Editing a nanobody against an MPN domain protein

A glutamate on one strand of the target, an MPN domain-containing protein from Rhodospirillales, meets three residues of the starting nanobody's CDR2 loop at once. Around it lies a site built from strands and a helical face. All structures and outcomes here are computed rather than measured, with each edit judged by comparing predicted interfaces.

Target sequence: MISIQKAQILDLTKYAETEYPIECCGLLIGRFDQGNIIIEEIIPSQNIAKGDTRILFEIDPQIRINTQRRLRNSPQKIIGHFHSHPDAPPLPSPTDLNMAIETELIWAIVSVYSGIVNEVKMYGIDISGNSFNEIDYRVY

Starting binder: DVQLVESGGGLVQPGGSLRLSCAASESLDRLGPIAWYRQGPGEQRELVAVIFRSGQELYADSVKGRFTISRDNAKNMVYLLMSNLRPEDTAVYYCNREEDPPWGQGTQVTVSS

Modelled complex:
Amino acid sequence: MISIQKAQILDLTKYAETEYPIECCGLLIGRFDQGNIIIEEIIPSQNIAKGDTRILFEIDPQIRINTQRRLRNSPQKIIGHFHSHPDAPPLPSPTDLNMAIETELIWAIVSVYSGIVNEVKMYGIDISGNSFNEIDYRVY
Amino acid sequence: DVQLVESGGGLVQPGGSLRLSCAASESLDRLGPIAWYRQGPGEQRELVAVIFRSGQELYADSVKGRFTISRDNAKNMVYLLMSNLRPEDTAVYYCNREEDPPWGQGTQVTVSS
Repeated sequence: MISIQKAQILDLTKYAETEYPIECCGLLIGRFDQGNIIIEEIIPSQNIAKGDTRILFEIDPQIRINTQRRLRNSPQKIIGHFHSHPDAPPLPSPTDLNMAIETELIWAIVSVYSGIVNEVKMYGIDISGNSFNEIDYRVY
Repeated sequence: DVQLVESGGGLVQPGGSLRLSCAASESLDRLGPIAWYRQGPGEQRELVAVIFRSGQELYADSVKGRFTISRDNAKNMVYLLMSNLRPEDTAVYYCNREEDPPWGQGTQVTVSS
């Protein structure tokens, strides 16, 4: 089961609206507790993708490096990432599947239509089927 | 500025039901996610439920299975249907668009025999 801290889900939606029509992106920080995945913090990243940032995203590698250093000796880890889909549903694309990293457990996708967040979906990676599986989540 | 006004609170017995209303001063389609919060006596304010523009619903563990959030775009209303109420659900309930907004007056729900 996935849970996300209440302040982080609302901050995520606000960030996605602020960046519209550009795909926003960033890291999901959290921990595992008895088989549960707990998202405790989001870390926004500037979208540094080359090309059409309305449909492409790239997280700044410096954000990932800095975050890994901050989390050293912490029970928290980078457990995944988020990005937004401006004017599109929150469905993983074939490109998203090709970008999957085995150490990431959770992808969060925020759908934003005309500058307003429509929904936020979360996915786990099915490595055996090379697909994303939608996972229900709660707020804590 | 958008106004969100809560109503529908009251006194109810344990196991009872109550529906709270949140009236918006403009179209819900322009507001993004809307959430219900509550604050009990001496407690920190906690998020109870969120409804997204799409109709997607999120719940806190403490209320999942008992509470239902919904929206009516034609009436610019968001509702919280509370079922199987318990004394610990006693709180002032608020609806809001953001985690750190000016809070309204809220609506009192009291669950007591």

Numbering is sequential along each chain, not by an antibody scheme. That glutamate is the target's Glu119, and the binder residues meeting it are Phe52, Ser54 and Gln56. Every edit is made to the binder's running best, initially the starting design.

1. Problem: What follows from changing arginine 30 to aspartate and proline 33 to valine in CDR1, with arginine 53 to glutamate in CDR2? Solution: The variant comes out far behind in the prediction, with no reliable placement. Arg30 only grazes target Ile116, and Pro33 rests on target Val117. Arg53 lies against Ile116 and hydrogen-bonds to the backbone of target Tyr113. Glutamate cannot donate that bond, a plausible cost, though three simultaneous edits leave the blame unassigned.

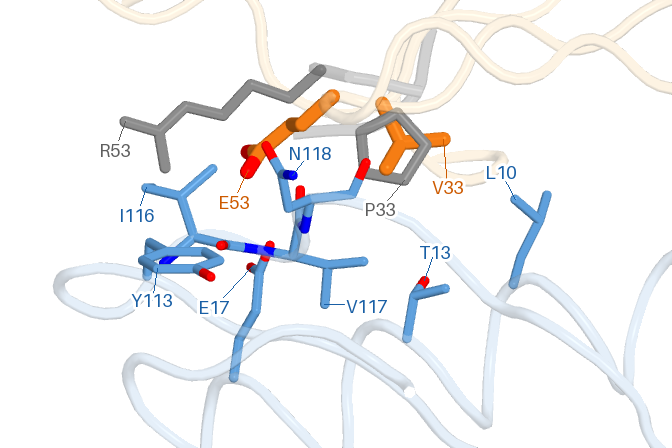
Arginine 53 to glutamate and proline 33 to valine, overlaid on the earlier pose, with old side chains gray, new ones orange and target residues, including Tyr113, Ile116 and Val117, blue. Dashes in these pictures mark polar contacts in a single prediction; the discussion ignores those that don't recur across predictions.

2. Problem: How do glutamine 56 to leucine and leucine 58 to phenylalanine in CDR2 fare with glutamate 98 to serine in CDR3? Solution: The predicted effect is strongly negative, and the pose becomes uncertain. Gln56 lies against target Glu119 and hydrogen-bonds to target Tyr137 and the Val120 backbone, which leucine's side chain cannot do. Phenylalanine might also crowd Leu58's seat on target Tyr137 and Val139. Glu98 only brushes the target's helix.

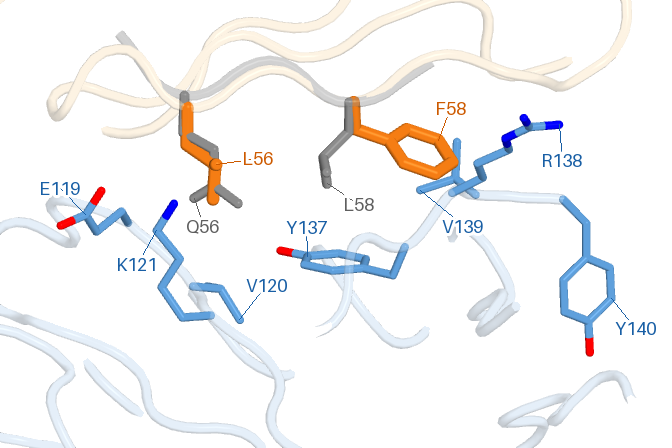
Glutamine 56 to leucine and leucine 58 to phenylalanine, overlaid on the earlier pose near target Glu119, Val120, Tyr137 and Val139.

3. Problem: What does glycine 32 to proline do in CDR1? Solution: The variant is less likely to bind, by the model, which cannot place it with confidence. Gly32 just skims target Glu17, Ile116 and Val117. The loop may need glycine's small size or backbone freedom, and proline offers neither.

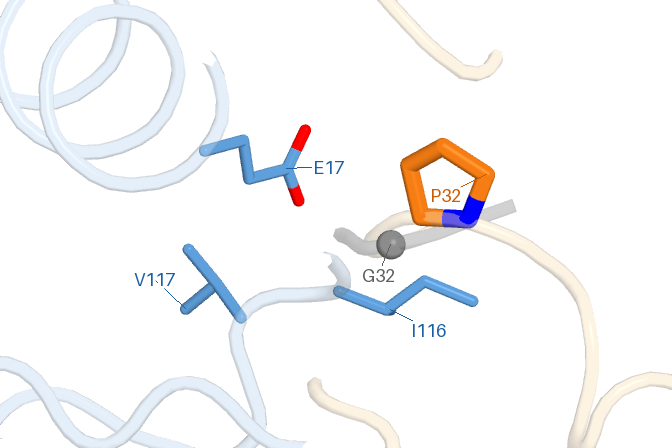
Glycine 32 to proline, with target Glu17, Ile116 and Val117.

4. Problem: What about glycine 32 to glutamate, phenylalanine 52 to arginine and leucine 58 to valine? Solution: This set falls far behind in the prediction, without a dependable pose. Phe52's ring covers target Val117 through Val120, and a flexible, charged arginine seems a poor substitute. Valine shortens the reach toward target Tyr137, while Glu32 could repel target Glu17. Any of these may contribute.

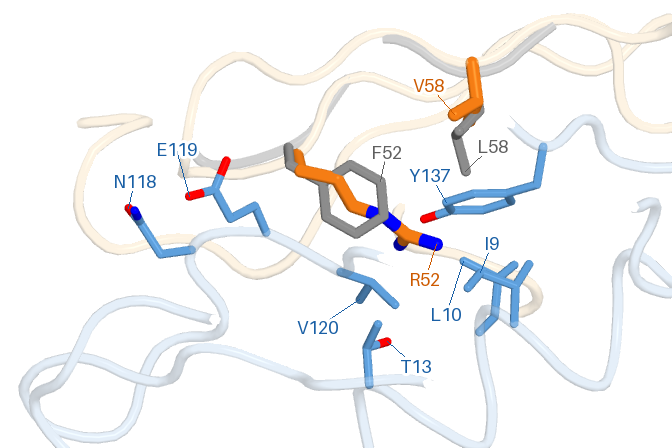
Phenylalanine 52 to arginine and leucine 58 to valine, overlaid on the earlier pose near target Asn118, Glu119, Val120 and Tyr137.

5. Problem: What happens with arginine 53 to isoleucine alone? Solution: Binding becomes much less likely, by the model, and no clear pose emerges. Isoleucine could still touch target Ile116, but like the earlier glutamate it cannot donate a side-chain hydrogen bond to the target's Tyr113 backbone. The position appears to need a long donor.

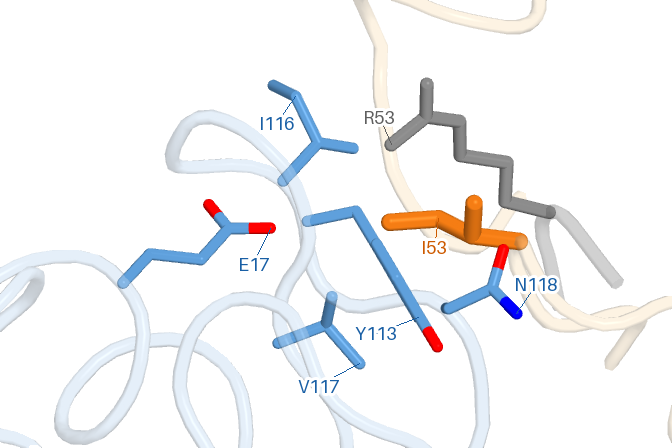
Arginine 53 to isoleucine, overlaid on the earlier pose near target Tyr113 and Ile116.

6. Problem: How does aspartate 29 to threonine in CDR1 combine with phenylalanine 52 to leucine? Solution: The predicted effect is large and negative, leaving the placement unresolved. Asp29 scarcely reaches target Ile116, so suspicion falls on Phe52, though it is not tested alone. Leucine is also hydrophobic, but lacks a broad, flat face to lay across the target's strand.

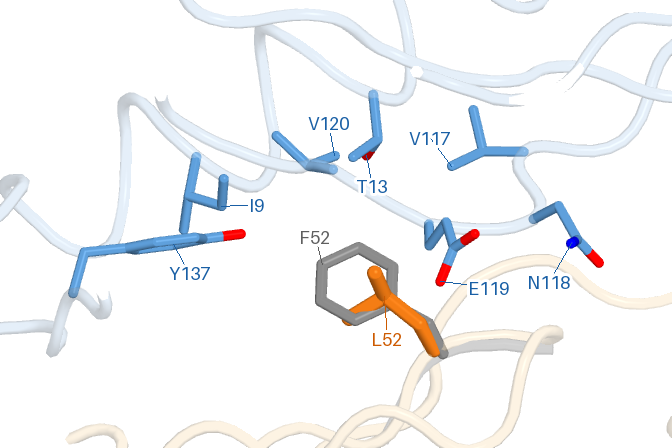
Phenylalanine 52 to leucine, overlaid on the earlier pose near target Val117 through Val120.

7. Problem: What comes of glutamate 98 to valine on its own? Solution: It lands far behind in the prediction, with no trustworthy pose. Glu98 only brushes target Leu10 and Lys14, so its contacts hardly explain the loss. Perhaps a short side chain branching next to the backbone suits this loop poorly.

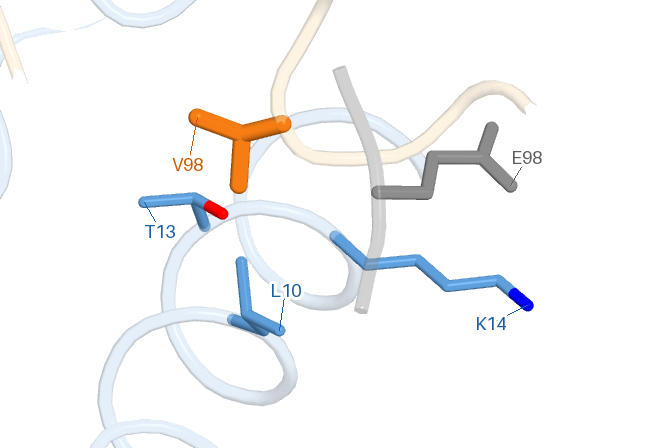
Glutamate 98 to valine, with target Leu10, Thr13 and Lys14.

8. Problem: Does glutamate 57 to threonine in CDR2 make a difference? Solution: The predicted effect is negative, and the pose is in doubt. Glu57 has no lasting contact with the target, so the contacts offer no explanation.

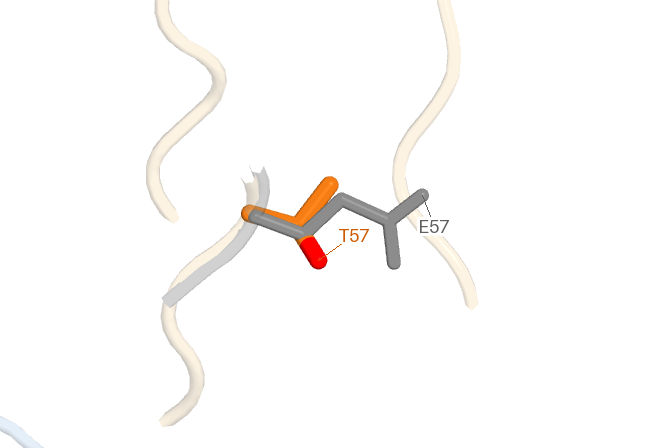
Glutamate 57 to threonine, with no target residue near enough to draw.

9. Problem: What do aspartate 29 to glutamate and arginine 30 to lysine do together? Solution: The prediction comes out about level, and the running best stays. Both positions graze target Ile116 before and after. Each edit preserves charge at the interface's rim, which probably explains the tolerance.

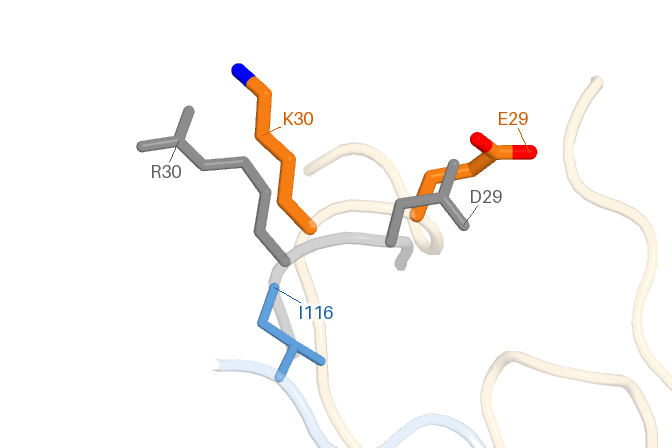
Aspartate 29 to glutamate and arginine 30 to lysine, with target Ile116.

10. Problem: How do glycine 32 to asparagine, phenylalanine 52 to tyrosine and, in CDR2, tyrosine 59 to tryptophan fare? Solution: By the model, this variant is far less likely to bind and has no settled placement. Tyr59 hydrogen-bonds to target Val139 backbone to backbone, which tryptophan could also do. Added bulk at 32, or a hydroxyl on the ring near target Val120, seems the likelier trouble.

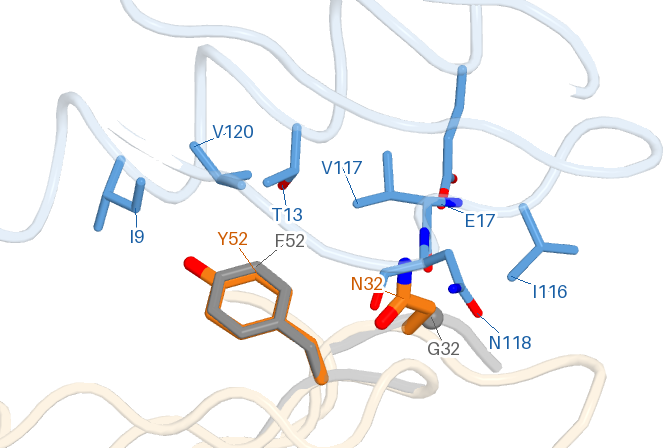
Phenylalanine 52 to tyrosine and glycine 32 to asparagine, overlaid on the earlier pose near target Glu17, Val117 and Val120.

11. Problem: What results from phenylalanine 52 to arginine with tyrosine 59 to leucine? Solution: The pair comes out behind in the prediction, its pose uncertain. Leucine could keep the backbone bond to target Val139, so losing the ring over target Val117 through Val120 is again the suspected cost.

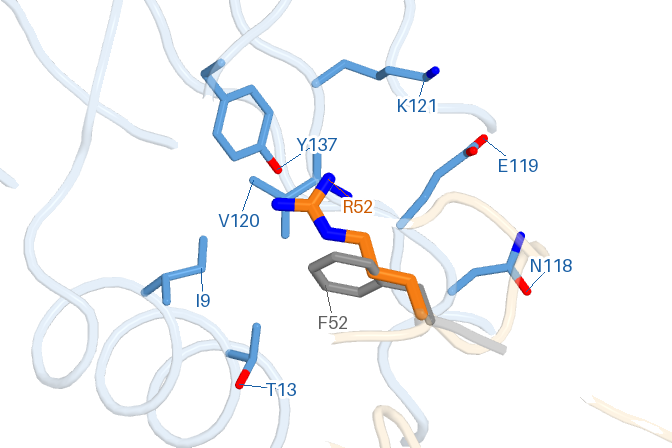
Phenylalanine 52 to arginine, overlaid on the earlier pose near target Asn118, Glu119 and Val120.

12. Problem: What about aspartate 29 to tyrosine, arginine 30 to tryptophan and glycine 32 to lysine? Solution: The predicted effect is heavily negative, with no convincing pose. All three original residues lightly touch target Ile116. Lysine could in principle pair with target Glu17, but so much new bulk may distort CDR1.

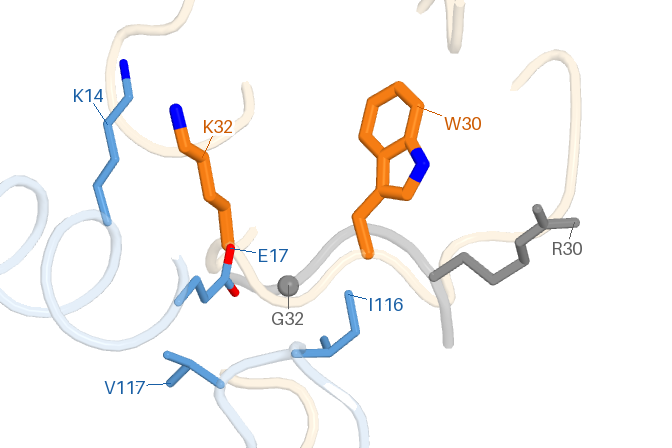
Glycine 32 to lysine and arginine 30 to tryptophan, overlaid on the earlier pose near target Lys14, Glu17, Ile116 and Val117.

13. Problem: What does proline 101 to glutamate do in CDR3? Solution: It comes out ahead in the prediction and becomes the running best. Neither residue holds a contact with the target, but the binder's framework residue Leu47 now packs against target Leu10. The benefit seems indirect, perhaps because removing proline lets CDR3 settle differently.

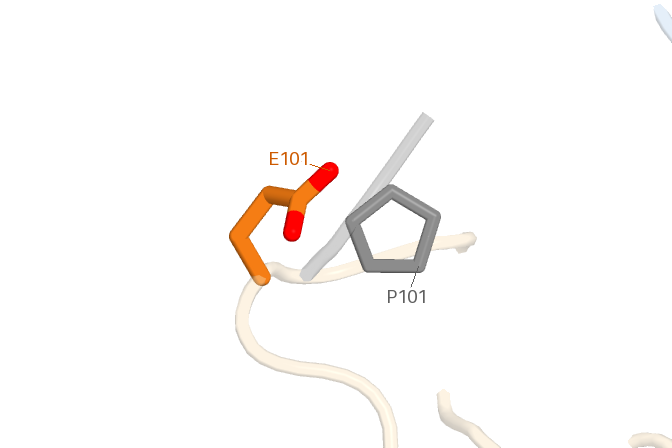
Proline 101 to glutamate, with no target residue near enough to draw.

14. Problem: What follows from proline 33 to leucine, glutamate 98 to leucine and glutamate 101 to glycine? Solution: The predicted effect is positive, and all three edits carry forward. Position 33 trades target Val117 for Thr13. In the previous running best, Glu98 leans on target Lys14 but sits near the like-charged Glu17. Leu98 removes that repulsion, keeps a backbone hydrogen bond to Lys14, and covers target Leu10, Thr13 and Lys14, perhaps reaching where valine cannot. Position 101 still touches nothing steadily. Binder Arg97 and Glu99 gain salt bridges to target Glu17 and Lys6 respectively, while Leu47 loses Leu10. No single edit can take the credit.

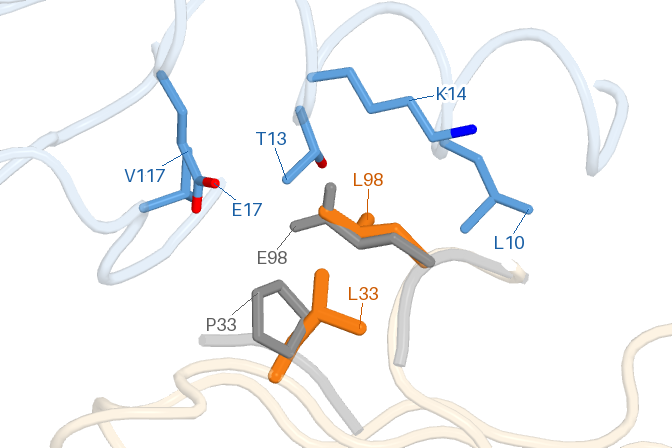
Glutamate 98 to leucine and proline 33 to leucine, with target Leu10, Thr13, Lys14, Glu17 and Val117.

15. Problem: How does tyrosine 59 to tryptophan fare with glycine 101 to glutamate? Solution: The variant is more likely to bind, by the model, and takes over as the running best. Trp59 keeps the backbone bond to target Val139, Glu101 has no lasting target contact, and binder Leu58 gains packing against target Ile9. The contacts do not reveal which edit helps, but tryptophan is tolerated here, pointing suspicion in trial 10 toward its companions.

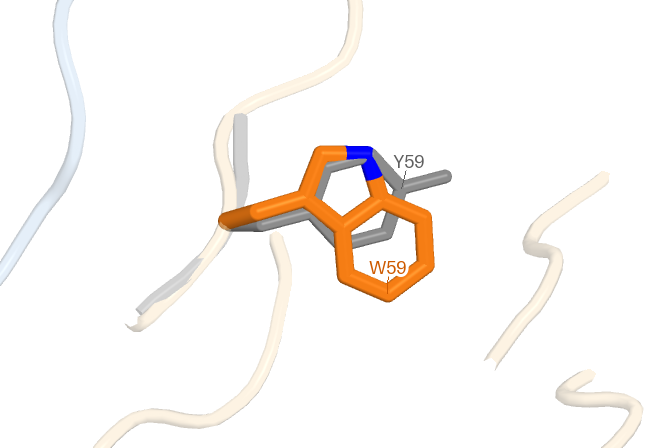
Tyrosine 59 to tryptophan, with no target residue near enough to draw.

16. Problem: What happens with arginine 30 to leucine and glycine 32 to leucine? Solution: The pair drops far behind in the prediction and cannot be placed reliably. Both original residues skim target Ile116, which might seem to invite hydrophobic partners. Yet every variant replacing Gly32 loses ground, suggesting that the loop needs glycine there.

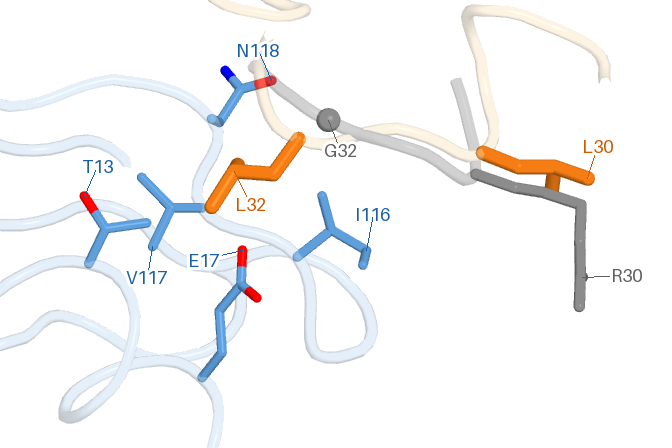
Glycine 32 to leucine and arginine 30 to leucine, overlaid on the earlier pose near target Glu17, Ile116 and Val117.

The overall best is the design from trial 15, carrying Leu33, Trp59, Leu98 and Glu101. It comes out far ahead of the start in the prediction, with a confidently modelled interface.

Final binder: DVQLVESGGGLVQPGGSLRLSCAASESLDRLGLIAWYRQGPGEQRELVAVIFRSGQELWADSVKGRFTISRDNAKNMVYLLMSNLRPEDTAVYYCNRLEDEPWGQGTQVTVSS

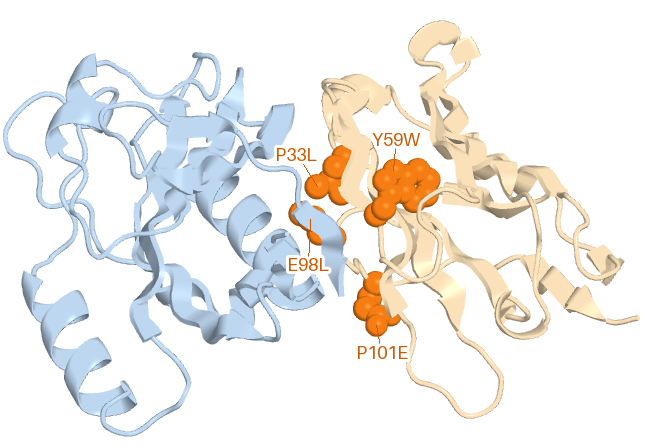
The whole final complex, with the target pale blue, the binder pale orange and side chains differing from the start as orange spheres.

Along the target's strands, the predictions favor keeping the binder's CDR2 contacts: phenylalanine at 52 over Val117, Glu119 and Val120, arginine at 53 bonding to the Tyr113 and Ile116 backbones, and small or slender polar residues, Ser54 and Gln56, around Glu119. Binder Leu58 fits against target Ile9, Tyr137 and Val139, position 59 bonds through its backbone, and framework Asp61 pairs with target Arg138.

On the helical face, they favor binder leucines at 33 and 98 against target Thr13, with Leu98 also covering Leu10 and Lys14. Opposite charges flank this patch, binder Arg97 meeting target Glu17 and binder Glu99 meeting target Lys6. Glutamate is preferred to proline at 101, apparently indirectly.

The predictions disfavor replacing the binder's Gly32, Phe52 or Arg53, though the case for Phe52 rests on combined edits. They also disfavor valine at 98 and threonine at 57, a reminder that a residue with little target contact is not necessarily free to change.